User: This site mixes greasy methionine, leucine and aromatic side chains with many acidic ones, much of it on loops. How does a binder cover the nonpolar parts while satisfying the charges and exposed backbone?

The target is a cyanobacterial gamma-glutamylcyclotransferase AIG2-like domain-containing protein: MSESKVEPSDLLQIFVYGTLKPGEENYPAYCAGKVVNTTKAVVRGKLFALPMGYPAMTPGNSLVHGYILSFANLDVLTRLDDLEDYDPARSASENLYNRKQIQTYTLQGSSLGWAWVYLMTEELARKLEGVHLPDGMWSSYQDNIM

The starting design is a 94-residue minibinder: MLRRLSRRFRRRLRRLKRKRGLTDNQERFIRVTAKLIADLIGGEDRLTPEEFDEVMEWLYERYIKRRKRFKSPKQFKEARKEFAEEYGIEVEEE

Reply: All the structures and binding effects here come from prediction, not laboratory measurement. The binder's second helix lies across target P51, M52, L128 and E129. A loop carrying binder R69, F70 and K71 runs past target M52, G53 and Y54, and the fourth helix meets target D82 through D85. Each variant edits the parent, meaning the best design so far.

User: True or false: R31->K with K35->L raises predicted affinity.

Reply: False; predicted affinity goes down. Binder K31 keeps arginine's salt bridge to target E129, and position 35 has no steady contact before or after. Losing a positive charge near an acidic surface may matter, but the contacts don't explain the drop.

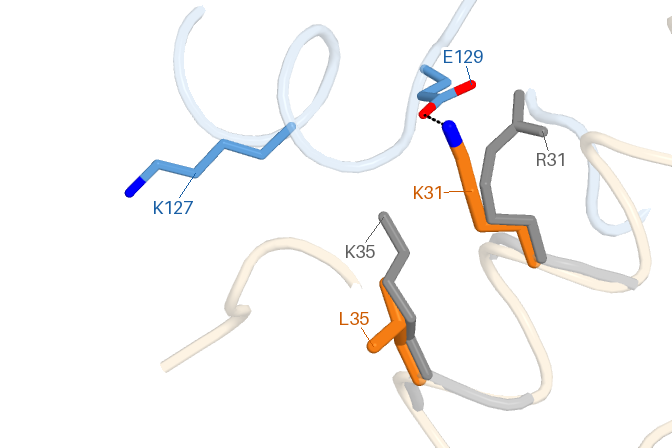
R31->K and K35->L near target K127 and E129, with old side chains gray, new ones orange and target residues blue. Each close-up shows one of several predicted models, with close polar atoms joined by dashes; the discussion ignores those that don't recur across predictions.

User: Does I64->M with R69->E improve affinity?

Reply: No, modelled affinity drops sharply. Binder R69 lies against target G53 and I145 and hydrogen-bonds to the S140 backbone; glutamate does none of this. Binder M64 also loses a faint touch on target M146. Charge reversal is the likelier cause, since an acid cannot replace arginine as a hydrogen-bond donor.

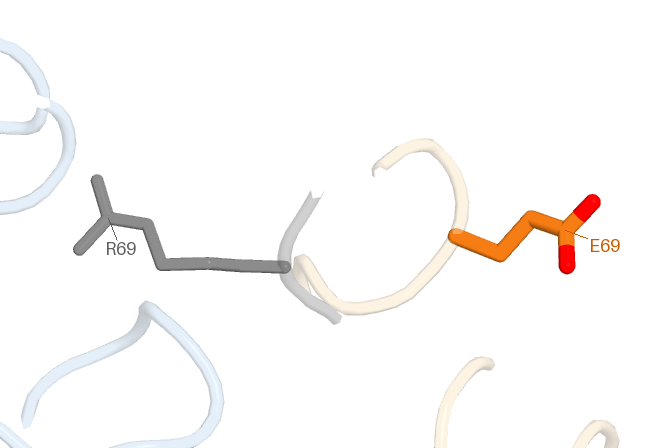
R69->E, with the old binder laid onto the new pose and no target residue close enough to draw.

User: Does T23->I with V32->W leave the target bound more firmly?

Reply: No, far less firmly, by prediction. Binder I23 only grazes target I145. W32 keeps valine's contacts with target P51, L128 and E129, adding K127 and a hydrogen bond to E129. However, binder L36 loses target L128, and binder L2 loses K127. The bulky ring may crowd out its neighbors.

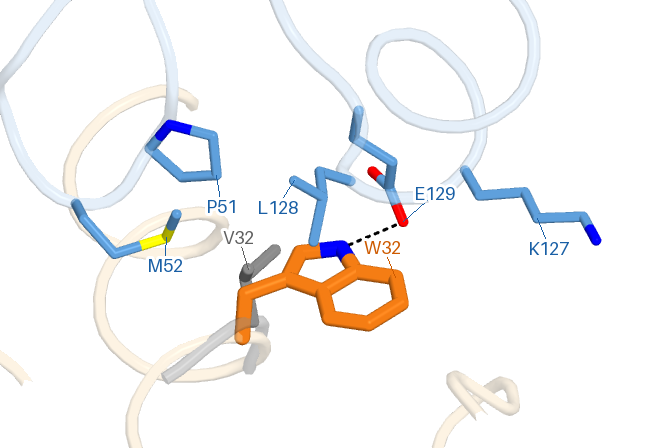
V32->W among target P51, M52, K127, L128 and E129.

User: What's the binding outcome of Q26->E with R80->F?

Reply: A predicted reduction. Binder position 26 loses its light touch on target I145 and M146, while position 80 has no steady contact either way. The pose shifts, giving binder R62 a salt bridge to target D85 but pulling binder F29 off I145. Both edits make the binder less positive, which may suit this acidic site poorly.

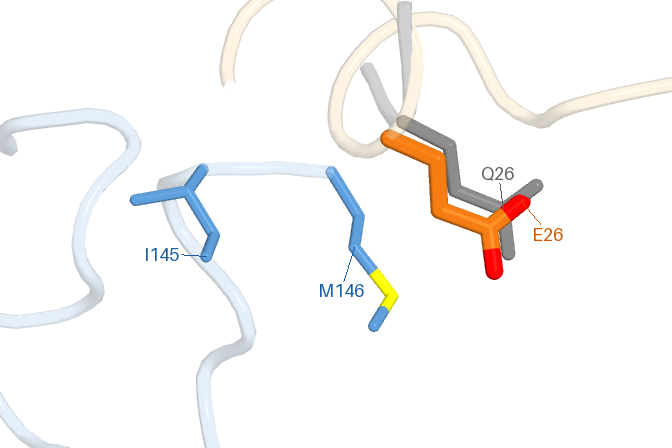
Q26->E beside target I145 and M146.

User: True or false: K35->R with I64->V boosts affinity.

Reply: True, computed affinity goes up, and this variant becomes the parent. Binder V64 rests on target M146, which isoleucine only brushed, and binder R69 gains target M52. R35 has no steady contact in this model. The loop may settle better, though neither edit can take the credit alone.

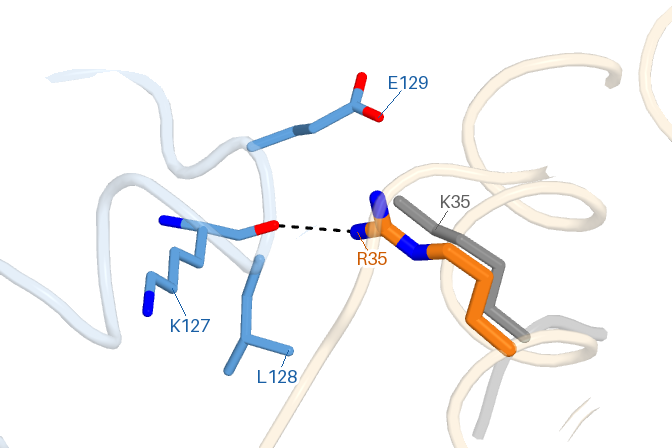
K35->R near target K127, L128 and E129.

User: Does A38->I with D39->W improve affinity?

Reply: No, predicted affinity is steady, so the parent stays. Neither original residue has a lasting target contact, nor does I38. Binder W39 reaches target L96 and binder R35 pairs with target E129, but these additions apparently contribute little.

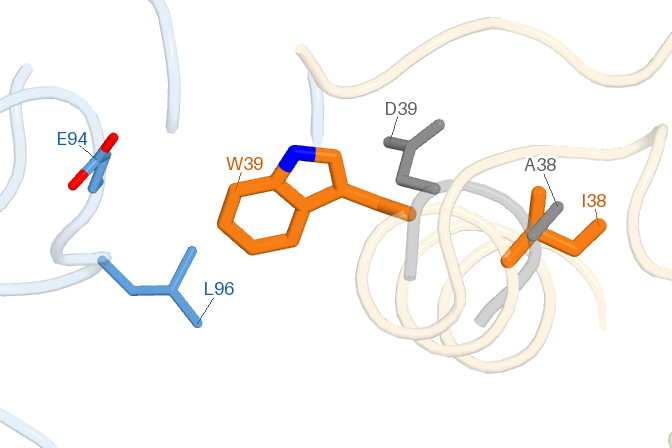
D39->W and A38->I near target E94 and L96.

User: Is the target held more firmly with F70->Q and F76->L?

Reply: No, far less firmly in the prediction, which cannot place the binder reliably. In the parent, binder F70 covers target M52 and Y54 and forms a backbone-to-backbone hydrogen bond with M52, while binder F76 only skims Y54. A polar amide is plausibly a poor substitute for a ring on that greasy patch.

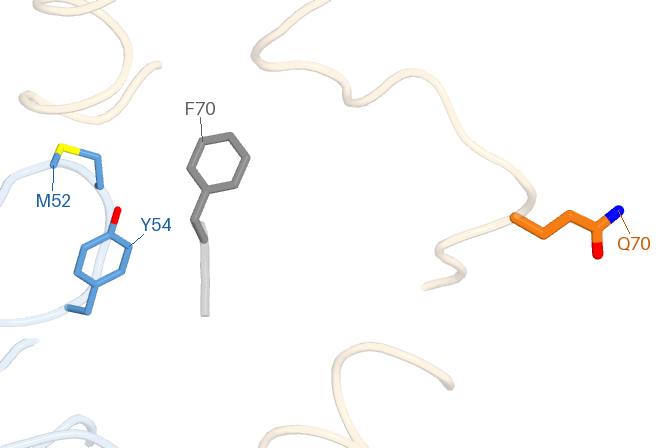
F70->Q with target M52 and Y54, the variant laid onto the earlier design's pose.

User: What comes of R69->L with F70->Y?

Reply: A large predicted reduction, with no dependable binding mode. In this parent, binder R69 forms a salt bridge with target D143 and hydrogen bonds to the P51 and D143 backbones, which a leucine side chain cannot do. Tyrosine adds a hydroxyl to the ring that covers target M52 and Y54. Either edit could be responsible.

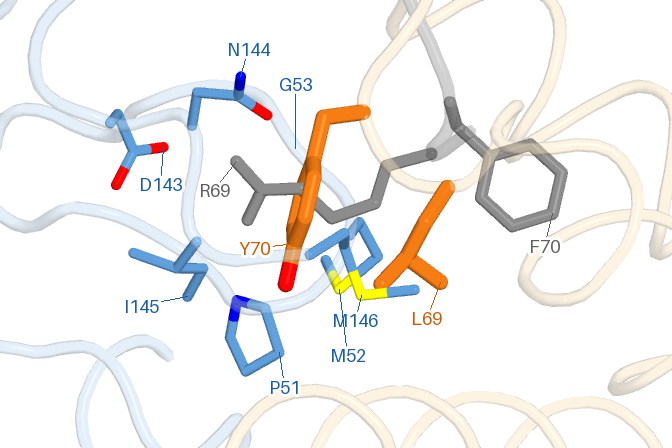
R69->L and F70->Y laid onto the earlier design's pose, near target P51, M52, G53 and D143 through M146.

User: True or false: S72->V with K77->N increases affinity.

Reply: False; expected affinity falls steeply. Binder V72 touches target L83 as serine does, but neighboring K71 loses its backbone hydrogen bond to target N26. Binder N77 trades a salt bridge with target D85 for a hydrogen bond. Branched valine may strain the loop, and the lost charge pair may add to the cost.

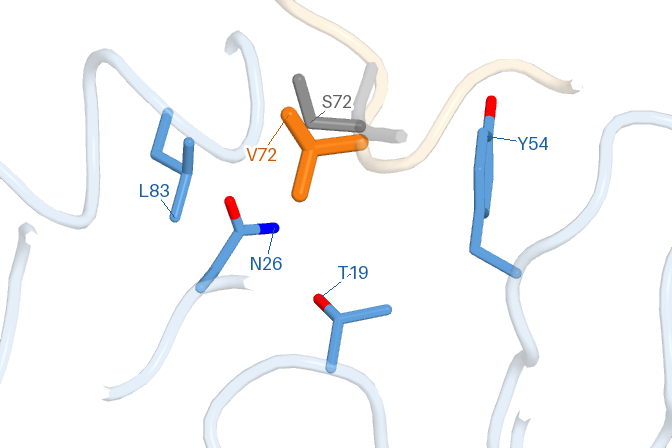
S72->V near target T19, N26, Y54 and L83.

User: Does F52->E with F76->I improve affinity?

Reply: Yes, predicted affinity improves, and both edits pass into the parent. Binder position 52 has no steady target contact before or after. Binder I76 sits against target M52 and Y54, where the parent's phenylalanine only skims Y54. Binder V32 also gains target M52, and binder N25 and K71 add hydrogen bonds to target N144 and T19. A more compact residue at 76 may let the surfaces close up, though an indirect effect of E52 remains possible.

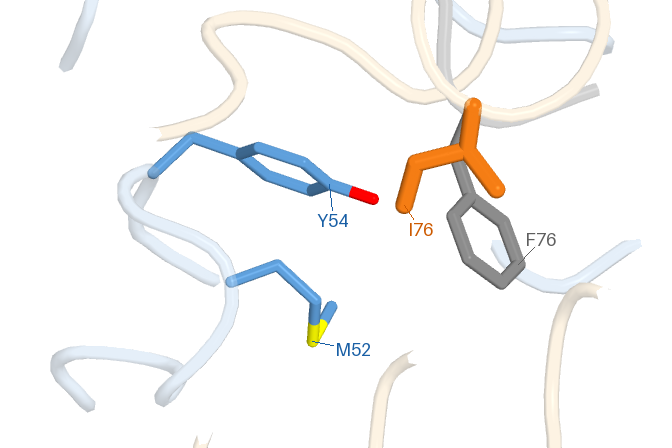
F76->I against target M52 and Y54.

User: Does D39->W with R69->K give a firmer hold?

Reply: No, the modelled hold is about as firm, and the parent stays. Binder W39 adds contacts with target E94 and L96. K69 gives up arginine's contacts with target S140, I145 and M146 but keeps the D143 salt bridge, suggesting that the charge matters more than the extra reach.

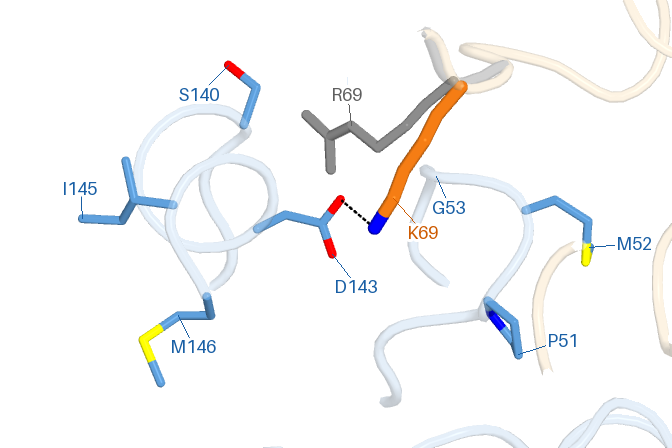
R69->K among target P51, M52, G53, S140, D143, I145 and M146.

User: What's the binding outcome of N25->E with D39->W?

Reply: No meaningful predicted shift. Binder E25 loses asparagine's hydrogen bond to the target N144 backbone and its contact with I145. W39 again meets target E94 and L96. Both sites look peripheral, unless a gain and a loss cancel.

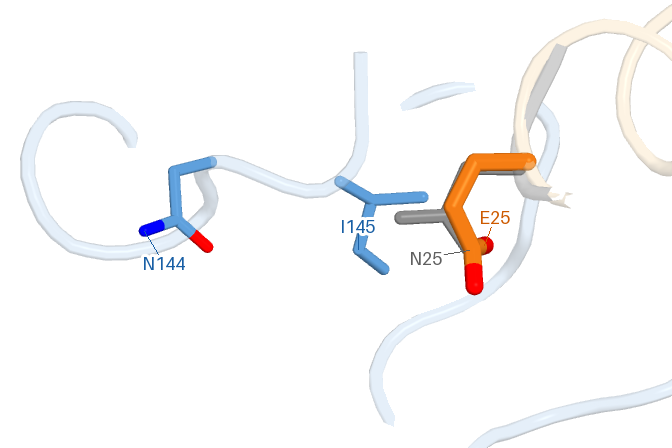
N25->E near target N144 and I145.

User: True or false: K68->R with R69->K boosts affinity.

Reply: False; computed affinity stays level. Binder position 68 loses only a marginal touch on target M146. K69 has fewer partners than arginine, yet retains target G53 and the D143 salt bridge. Lysine seems adequate here even without W39.

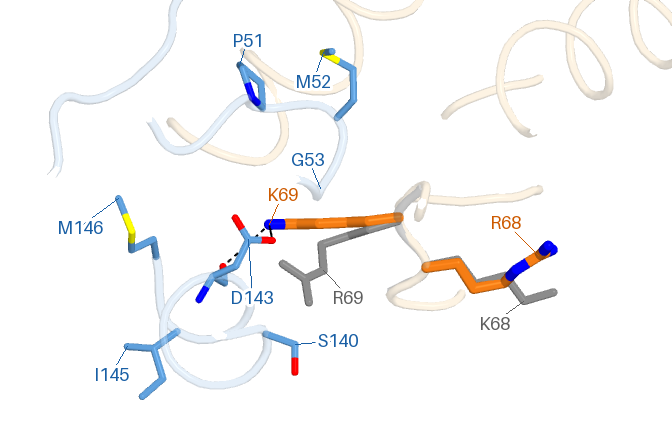
R69->K and K68->R near target P51, M52, G53, S140, D143, I145 and M146.

User: Does T33->S with V64->I improve affinity?

Reply: No, predicted affinity holds steady. Binder residue 33 just grazes target M52 in either form. Restoring isoleucine at 64 removes a faint contact with target M146, and binder R69 loses M146 too. This weakens the case that V64 alone drove the earlier gain.

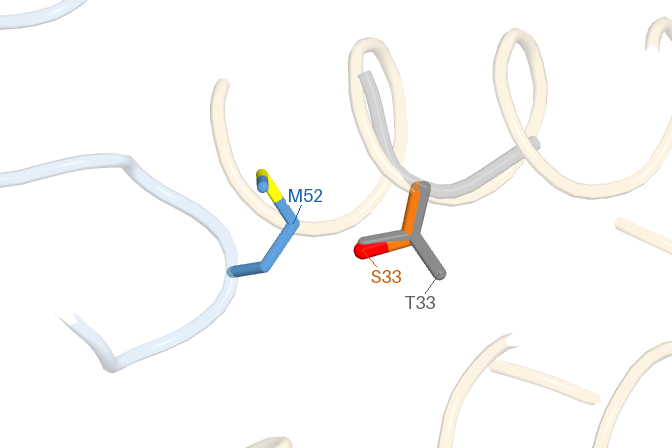
T33->S beside target M52.

User: Do F70->H and I76->M bind the target more firmly?

Reply: No, much less firmly, as modelled. Binder M76 keeps isoleucine's contacts with target M52 and Y54, but H70 only brushes them and loses the backbone hydrogen bond to M52. Histidine's smaller, more polar ring probably covers the patch poorly.

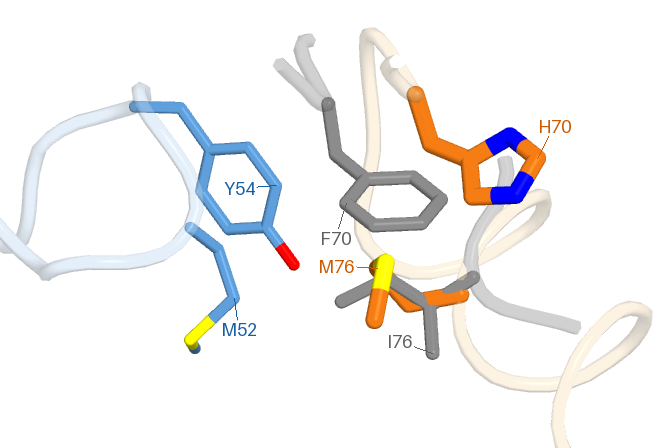
F70->H and I76->M beside target M52 and Y54.

User: What results from R35->Y with F70->Q?

Reply: A large predicted reduction. In this parent, binder R35 hydrogen-bonds to the target K127 backbone; tyrosine leans on L128 instead. Binder Q70 keeps phenylalanine's partners, target M52 and Y54, and even the backbone bond, though binder K71 loses its bond to target T19. Touching the same residues may not suffice with a polar side chain, but Y35 could share the blame.

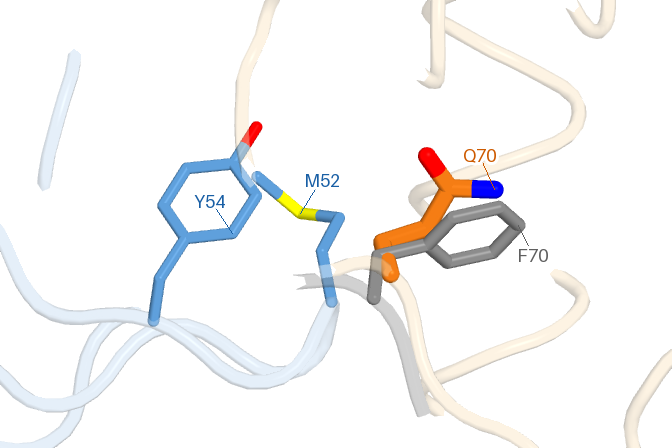
F70->Q against target M52 and Y54.

User: True or false: N25->M with R28->G raises affinity.

Reply: False; predicted affinity stays level. Binder M25 keeps target I145 but loses the hydrogen bond to N144. Binder G28 gives up arginine's salt bridge to target E129 and most of its contact with P51. These interactions appear dispensable, perhaps because binder R31 also pairs with E129 in the parent.

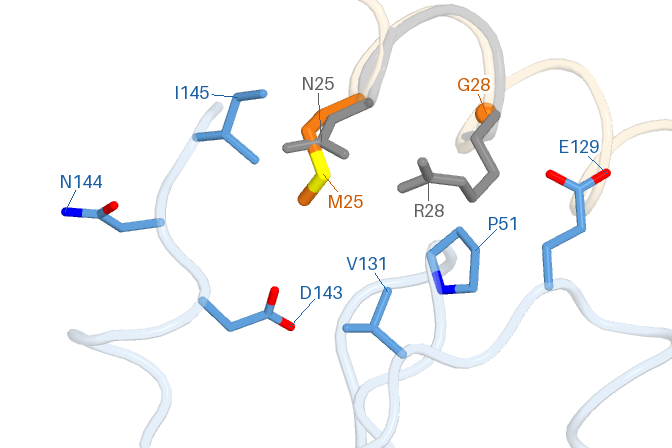
N25->M and R28->G near target P51, E129, V131, D143, N144 and I145.

User: Which design comes out best, and what does this target want?

Reply: The best carries K35->R, F52->E, I64->V and F76->I. It is predicted to bind better than the starting design, with a confidently modelled interface.

Its sequence is: MLRRLSRRFRRRLRRLKRKRGLTDNQERFIRVTARLIADLIGGEDRLTPEEEDEVMEWLYERYVKRRKRFKSPKQIKEARKEFAEEYGIEVEEE

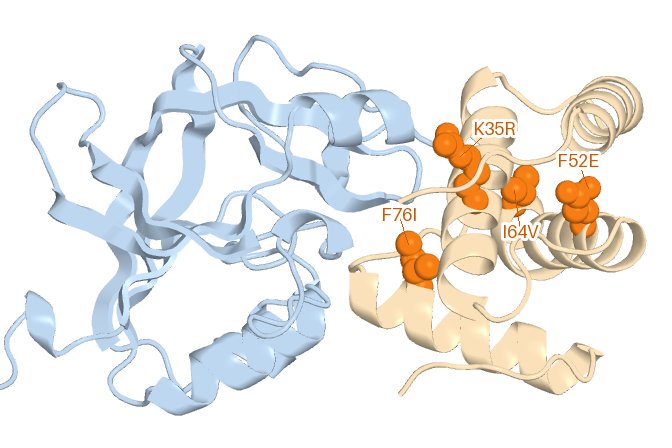
The whole final complex, with the target pale blue, the binder pale orange and side chains that differ from the start as orange spheres.

Edits came in pairs, so preferences at single positions are inferences. The predictions favor nonpolar cover over target M52 and Y54, from phenylalanine at binder 70 and isoleucine at 76. Binder V32 and L36 extend that cover to target L128, and binder P73 rests on target Y54 and Y97.

Around this core, they favor positive charge: arginine or lysine at binder 69 for target D143, and lysine at 77 for target D85. Binder R31, K71 and K74 pair with target E129, E25 and D82, although the need for those charges is untested. Arginine at 35 and serine at 72 are worth keeping, while binder positions 25, 28, 33 and 39 look tolerant.

The predictions argue against glutamine, histidine or tyrosine at binder 70, glutamate or leucine at 69, and tryptophan at 32, and they show no reward for simply adding contacts at the rim.